# A nanobody against a cyclic-phosphate processing receiver domain

A tryptophan on a strand marked the centre of the site, with a helix to one side and a proline-containing loop to the other. The target was a cyclic-phosphate processing Receiver domain-containing protein, or possibly one domain of it. All structures and outcomes here were computed, and none was measured.

Target sequence: MKLWVDDVRKPPSNEYAWAKTVDGAKSMIEVFREKGEQIVIDLDHDAGDYVNQGGDYIKILDWMEEQGINDIAIHLHTMNVVGRENMRRIIQHNGWKQIY

Starting nanobody: DVQLVESGGGLVNPGGSLRLSCAASGRTISRYNMGWFRQAPGKEREFVVAIDSDGETDDAVSLEGRFTISRDNAKNTVYLQINSLRPEDTAVYYCASRVTIPGVFFLIEGLYDYWGQGTLVTVSS

Backbone model:
């Protein structure tokens, strides 16, 4: 199961669910986990107009850490240099799998 | 539970237009994301277009905007308008639904819980 998280840019294929909000992404991750399938998430950083529904997308990683979720593969497609580095540090700290 | 019944399929000439209907019952669709999928002979079922509970839509890029979804919550019905029909559009068209998750689009057929039995569209010369 693949989850694309971006406020504007469409996913690269129809293989993705698309979440525009942090709250929507969390809900979708819970749906995927309930189905028992391998999960890949592909993250932007800036939530834009959707920031009021859970913050910027780095909050998804904070939530995963709080919930003890360690089995999700993560790709970062953000062009935000600072945001990308901050997200990478959380991924490395937790030993999560990053896809390049 | 939601029951979905598609209608409006048939034989059409290339370049023509067709409107499919998906009548829902059991629950109002106002809180559901709705989608259309299609399956051509010998192919896997593919995503066509979806509409969320707020009326925001997203379509498959390969279909070049020829497919338009709309919803009428008062009639508990979803529509698919197909324009500029081509022989490759020949397929069984399926309506599908899933309880909305705010801020999420469902482009993957495996995320839809309720499916119609389909309606056949045949495009010939």
């Amino acid at each position: 199961m693949k989850l694309w998280v971006d406020d504007v840019r469409k996913p690269p294929s129809n293989e993705y669910a698309w979440a525009k909000t942090v709250d929507g992404a969390k809900s979708m991750i819970e749906v995927f986990r309930e189905k028992g399938e391998q999960i890949v998430i592909d993250l932007d950083h800036d939530a834009g107009d959707y920031v009021n529904q859970g913050g910027d997308y780095i909050k998804i990683l904070d939530w995963m850490e709080e919930q003890g979720i360690n089995d999700i593969a993560i790709h970062l497609h953000t062009m935000n240099v600072v945001g990308r580095e901050n997200m990478r540090r959380i991924i490395q700290h937790n030993g999560w799998k990053q896809i390049y | 539970d939601v029951q979905l019944v598609e209608s409006g399929g048939g034989l059409v000439n290339p370049g023509g237009s067709l409107r499919l209907s998906c009548a829902a019952s059991g629950r109002t669709i106002s809180r559901y994301n709705m989608g259309w999928f299609r399956q051509a002979p010998g192919k896997e079922r593919e995503f066509v277009v979806a509409i969320d509970s707020d009326g925001e839509t997203d379509d498959a890029v390969s279909l070049e905007g020829r497919f338009t979804i709309s919803r009428d919550n008062a009639k508990n019905t979803v529509y698919l308008q197909i324009n500029s029909l081509r022989p490759e559009d020949t397929a069984v068209y399926y309506c599908a639904s899933r309880v909305t998750i705010p801020g999420v689009f469902f482009l993957i057929e495996g995320l839809y819980d309720y499916w119609g039995q389909g309606t056949l569209v045949t495009v010939s010369s």

Numbering ran sequentially along each chain, without an antibody scheme. At the start, the binder's CDR3 paired with the backbone of target W18 and K20, while CDR2 formed salt bridges with target K10. Each trial made one or more swaps in the parent, the best design up to that point.

## CDR3 along the strand and helix

In trial 1, the G103N variant gained predicted affinity and became the parent. The CDR3 glycine had offered only a backbone hydrogen bond to target K20. Asparagine kept that bond, rested against target T21 and Y50, and hydrogen-bonded to Q53, suggesting that a neutral amide suited this polar corner. Binder L107 also shifted from target P11 to N14.

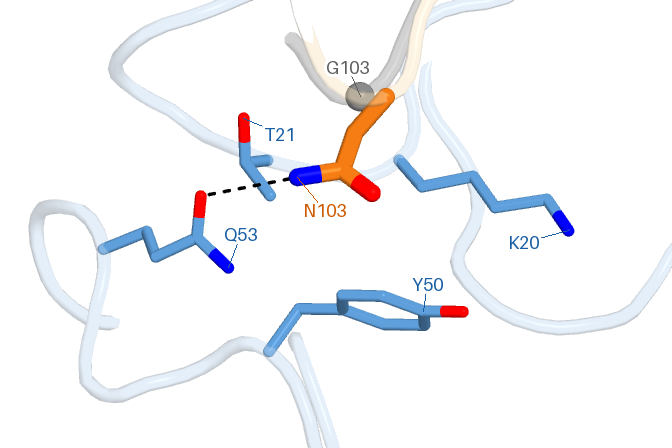
G103N, with the old residue in gray, the new side chain in orange and target K20, T21, Y50 and Q53 in blue. Throughout, dashed lines are the polar contacts of just the one model drawn; the discussion ignores those that don't recur across predictions.

Trial 2 looked at L111I, and the predicted call was reduced binding. Leucine, late in CDR3, had touched target M1 and F32. Isoleucine added M28 and K35, while binder I108 reached target F32 and binder G110 bonded to target K35. These extra contacts did not explain the loss, and leucine stayed.

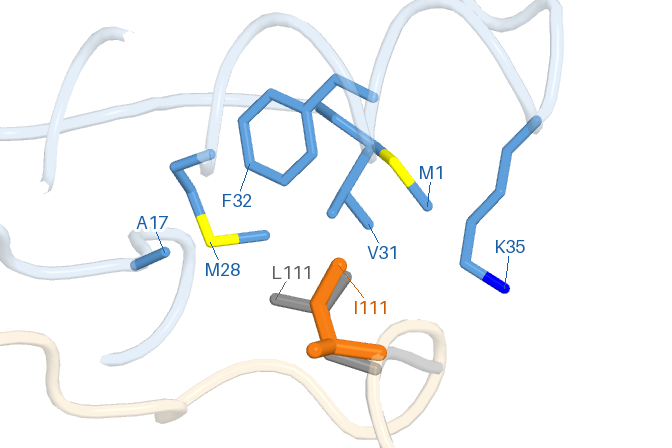
L111I beside target M1, M28, F32 and K35.

The F105D swap in trial 3 severely compromised predicted affinity. Phenylalanine had lain against target W18 and K20 while pairing with the W18 backbone, and the variant could not be placed reliably. A small, charged side chain probably made a poor substitute for a ring covering the tryptophan.

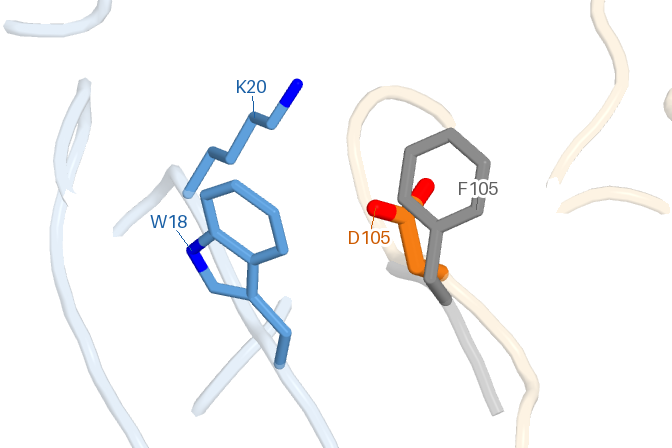
F105D beside target W18 and K20.

In terms of predicted binding, L107I in trial 4 was a step backward from the parent. Leucine had touched target N14 and paired with the backbone of Y16. Isoleucine contacted P11, N14 and Y16, and binder I108 reached target A17, but the backbone bond disappeared. Branching close to the main chain may have disturbed the local fit.

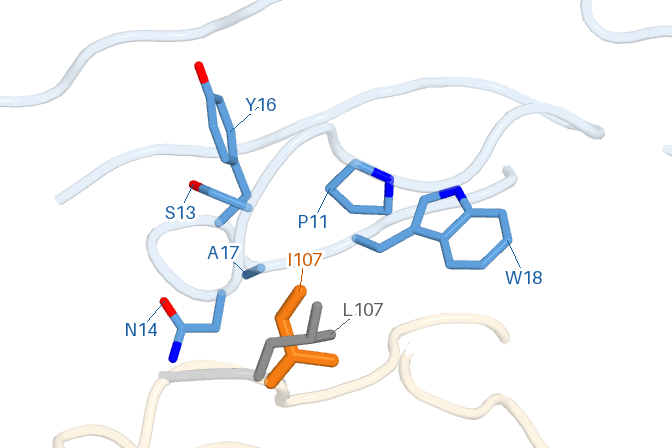
L107I among target P11, N14, Y16 and A17.

In trial 5, the I101L variant lost a great deal of predicted affinity. This CDR3 isoleucine had only grazed G24, S27, M28 and V31 on the target helix, yet its isomer left no dependable binding arrangement. Such light contacts did not account for so large an effect.

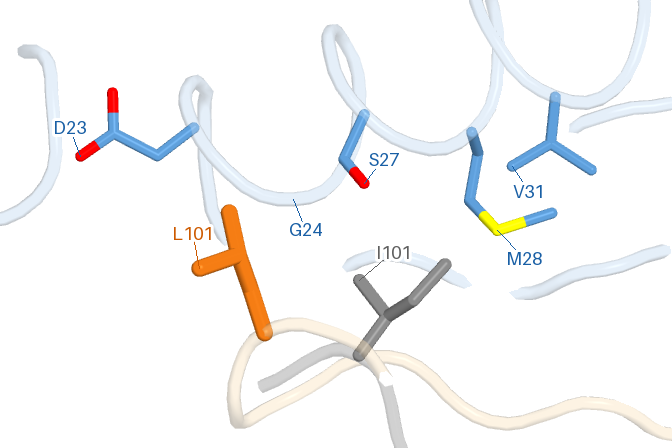
I101L facing target G24, S27, M28 and V31.

Trial 6 examined I101Y, and the prediction was sharply reduced binding. With tyrosine replacing the isoleucine that skimmed the helix, the complex again could not be modelled with confidence. Isoleucine's particular shape may have mattered, perhaps in supporting the CDR3 conformation, and the parent kept it.

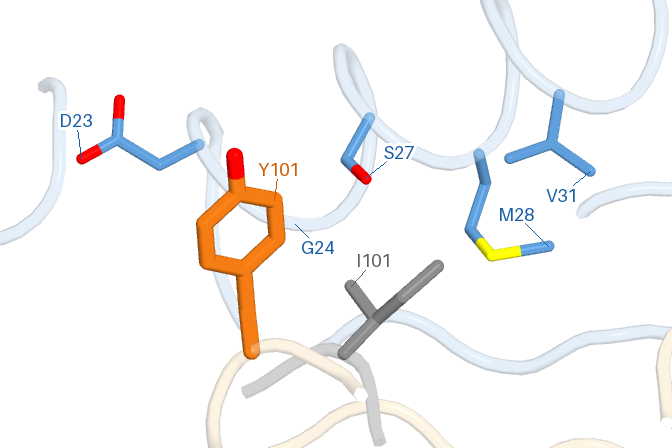
I101Y facing target G24, S27, M28 and V31.

## The polar corner at target T21 and Q53

The N103D swap in trial 7 compromised predicted affinity and was dropped. Aspartate preserved the backbone bond to target K20 and the contact with T21, but lost Y50 and the hydrogen bond to Q53. Since the two side chains are close in size, the added charge or the missing hydrogen-bond donor was the likely cause.

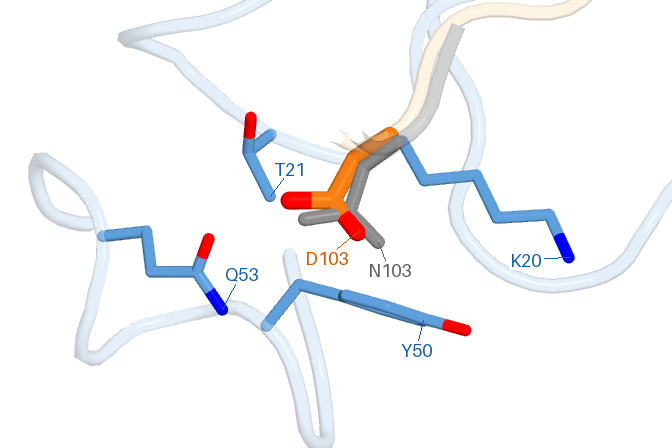
N103D beside target K20, T21, Y50 and Q53.

For modelled binding, P102R in trial 8 was an improvement over the parent and was carried forward. Proline had brushed target T21 and G24, and arginine added only a glancing approach to Q53. The contacts left the gain unexplained, although replacing proline could have relaxed the CDR3 backbone.

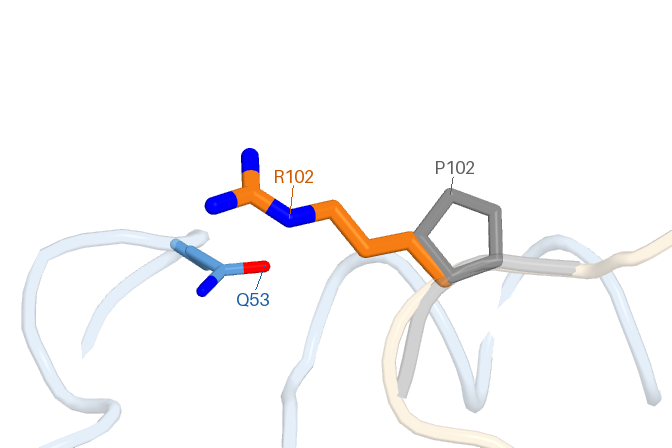
P102R near target Q53.

In trial 9, the R102T variant lost predicted affinity, so arginine stayed. Both residues made only marginal contact with target T21, G24 and Q53. Arginine's length, charge or backbone preferences may have helped, but no specific interaction accounted for the difference.

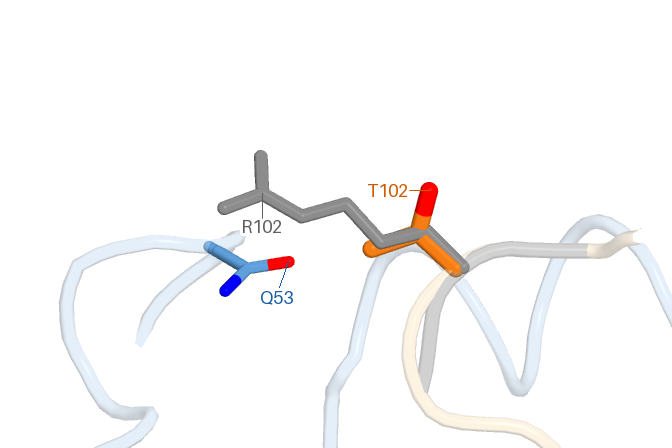
R102T near target Q53.

## The target's loop, N-terminus and helix end

Trial 10 combined I101G, F105L and I108L, and the predicted call was greatly reduced binding. In the parent, binder I101 had met target S27, binder F105 had covered target W18 and K20, and binder I108 had rested on target E15 and Y16. The variant had no reliable placement. Earlier trials made positions 101 and 105 plausible suspects, but none of these swaps was isolated.

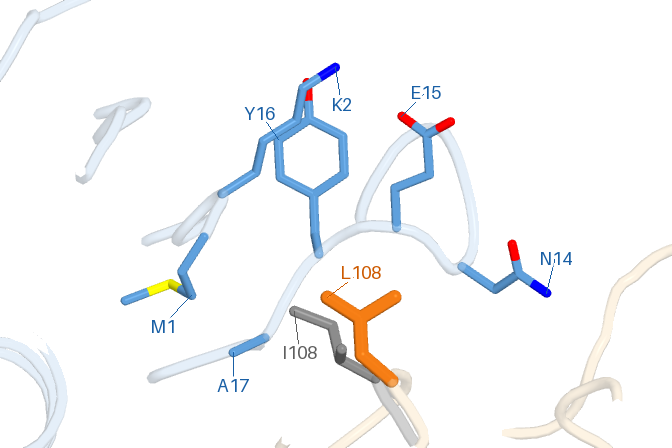
I108L near target M1, E15 and Y16.

Together, N33S and L107R in trial 11 boosted predicted affinity, and both entered the parent. Position 33, in CDR1, had no consistent target contact before or after. At 107, arginine kept the contact with target N14, added P11, and exchanged leucine's backbone pairing with Y16 for hydrogen bonds to the backbone of P11 and S13. Binder F105 lost touch with target K20. A long hydrogen-bond donor plausibly suited the loop's carbonyls, though the credit belonged to the pair.

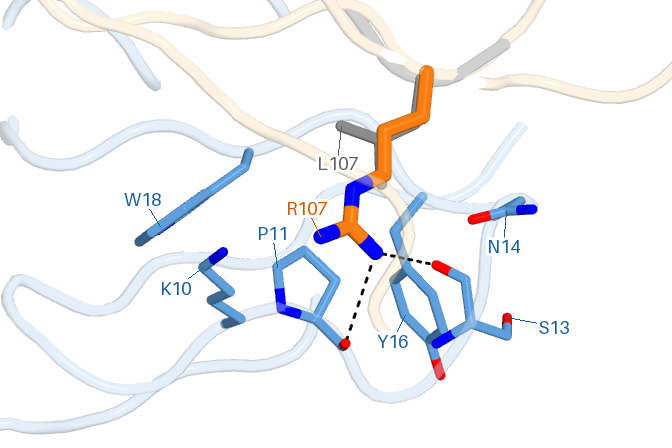
L107R among target P11, S13, N14 and Y16.

In computed binding, I108W in trial 12 was a step back from the parent. Tryptophan left isoleucine's partners, target E15 and Y16, for M1, while binder R107 gained a backbone bond with target Y16. The large ring may have fitted this edge awkwardly, and it was not retained.

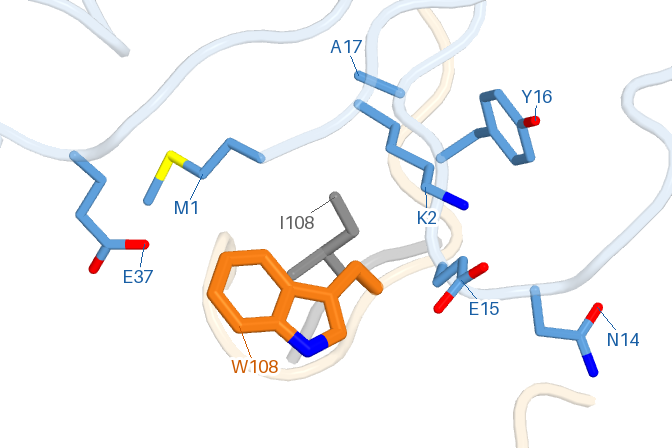
I108W near target M1, E15, Y16 and E37.

In trial 13, the variant carrying V104A, I108L and L111Y gained predicted affinity and became the parent. Alanine at 104 kept target A19 and M28 but gave up G24, and leucine at 108 moved from target E15 and Y16 to M1. Tyrosine at 111 retained target M1, F32 and K35, traded M28 for V31, and hydrogen-bonded to E37. A ring tipped with a hydroxyl seemed well matched to this greasy patch with a charged rim.

Elsewhere, binder E56 gained a salt bridge with target K20 and a hydrogen bond to Y50. In the binder's framework, V61 met target S13 and F47 left target N14. This trial alone could not apportion the gain among the swaps.

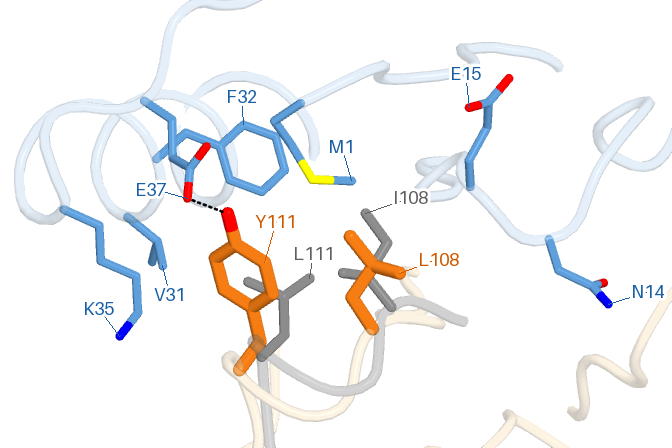
L111Y and I108L beside target M1, E15, V31, F32, K35 and E37.

Trial 14 looked at N103A with Y111K, and the prediction was much weaker binding. No trustworthy arrangement emerged. Alanine removed the amide that had bonded to target Q53, and lysine replaced the ring that had spanned target M1, V31, F32 and K35. Either loss could have mattered, as could a positive charge near K35, and both swaps were discarded.

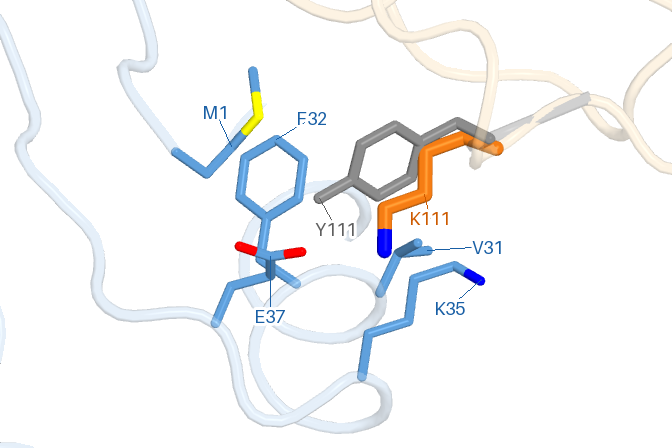
Y111K, laid onto the earlier design's pose, with target M1, V31, F32, K35 and E37.

The Y111L swap in trial 15 compromised predicted affinity. Leucine still touched target M1, F32 and K35 but lost V31 and the bond to E37. Binder E56 lost its links to target K20 and Y50, and binder D59 its backbone bond to target K10. New contacts from binder R107 and L108, to target P11 and E15 respectively, apparently did not compensate. This reversal isolated a benefit of tyrosine, which stayed.

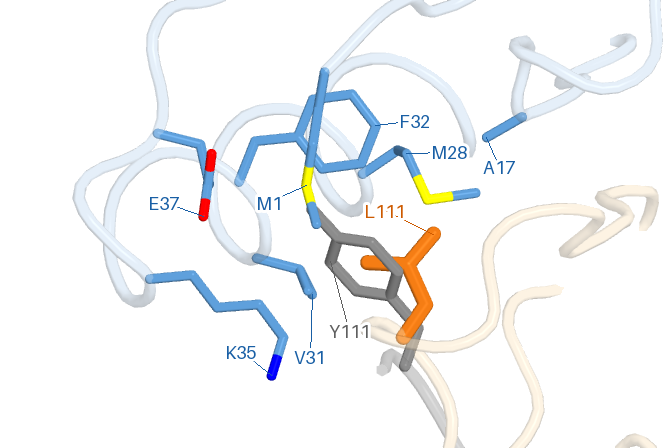
Y111L beside target M1, V31, F32, K35 and E37.

## The helix face and the CDR2 flank

In terms of predicted binding, I101V in trial 16 fell behind the parent. By then isoleucine sat against target G24, S27 and M28, whereas valine reached only G24. Binder D59 lost its backbone bond to target K10, and binder V61 lost its hold on target S13 and N14. Valine kept the branching but seemed too short to cover the helix.

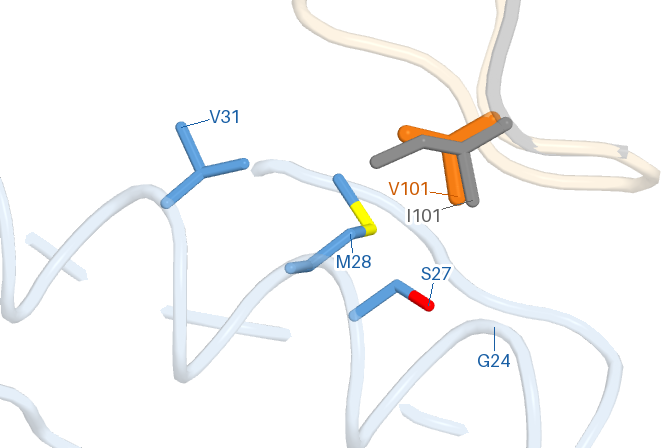
I101V facing target G24, S27, M28 and V31.

In trial 17, the variant with N103D, A104T and L108G lost substantial predicted affinity. Aspartate bonded to target T21 but again gave up Y50 and Q53. Threonine added contact with target G24, and glycine exchanged target M1 for a backbone bond with N14.

Binder E56 lost target K20 and Y50, binder V61 left target S13, and binder R98 approached the like-charged target K35. Binder F47 and I101 picked up target N14 and V31, respectively. N103D had been unfavorable alone in an earlier parent, but its share of this larger loss was unknown.

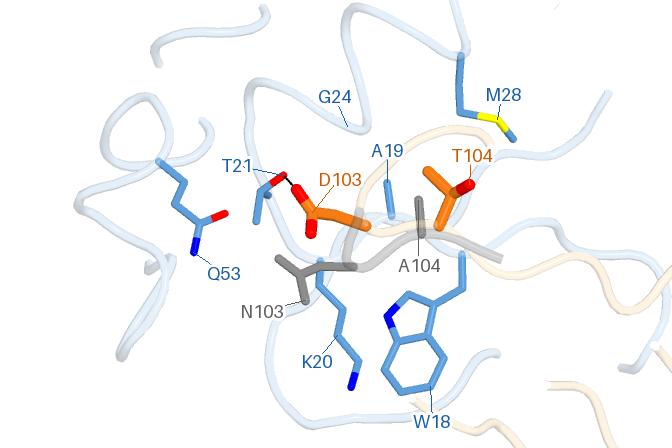
N103D and A104T among target A19, K20, T21, G24, M28 and Q53.

Trial 18 paired D59P with F106G, and the predicted call was drastically reduced binding. In CDR2, D59 had held target K10 through a salt bridge and a backbone hydrogen bond, while in CDR3, F106 had covered target M28, V31 and F32. The variant could not be positioned with confidence. Proline removed a charge and constrained the backbone, and glycine removed a hydrophobic ring, so either could have been responsible.

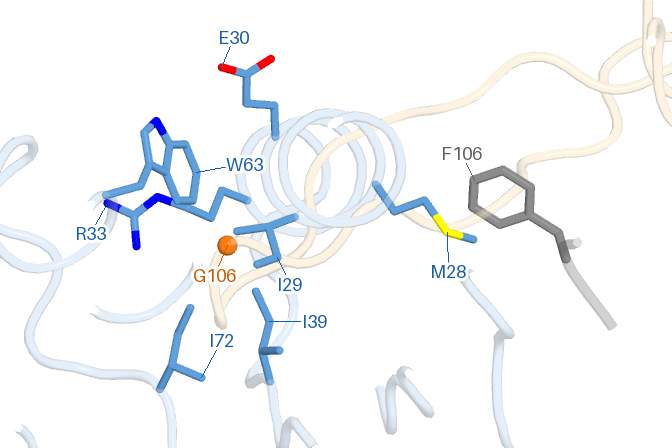
F106G, laid onto the earlier design's pose, with target M28, I29, E30 and R33.

## The whole interface

The best design overall came from trial 13 and carried N33S, P102R, G103N, V104A, L107R, I108L and L111Y. It was predicted to bind far better than the starting nanobody, with a confidently modelled interface.

Final nanobody: DVQLVESGGGLVNPGGSLRLSCAASGRTISRYSMGWFRQAPGKEREFVVAIDSDGETDDAVSLEGRFTISRDNAKNTVYLQINSLRPEDTAVYYCASRVTIRNAFFRLEGYYDYWGQGTLVTVSS

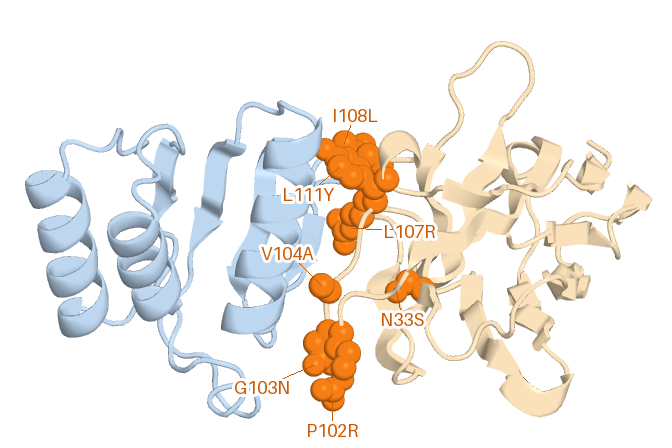
The final complex, with the target in pale blue, the binder in pale orange and side chains that differ from the start as orange spheres.

## What the target asked of a binder

The predictions favored a CDR3 that paired with the backbone of target W18 and K20 and laid hydrophobic side chains across the strand and helix. On the binder, that meant phenylalanine at 105 over target W18, isoleucine at 101 beside the helix, and tyrosine at 111 reaching from target M1 and F32 to E37. Binder F106, A104 and L108 completed this surface, although their contributions were never isolated.

At the rim, the predictions favored polar side chains: a neutral amide at binder 103 for target Q53, and arginine at 102 for reasons the contacts left open. Arginine at 107, favored together with serine at 33, bonded to the target loop's backbone, while acidic binder E56 and D59 met target K20 and K10.

The single swaps to avoid, by prediction, were aspartate at 103 or 105, leucine, tyrosine or valine at 101, threonine at 102, isoleucine at 107 or 111, and tryptophan at 108. Combinations that stripped the ring from 105, 106 or 111 also fared very poorly. Leucine and isoleucine were not interchangeable at this site, and extra contacts alone did not ensure stronger predicted binding.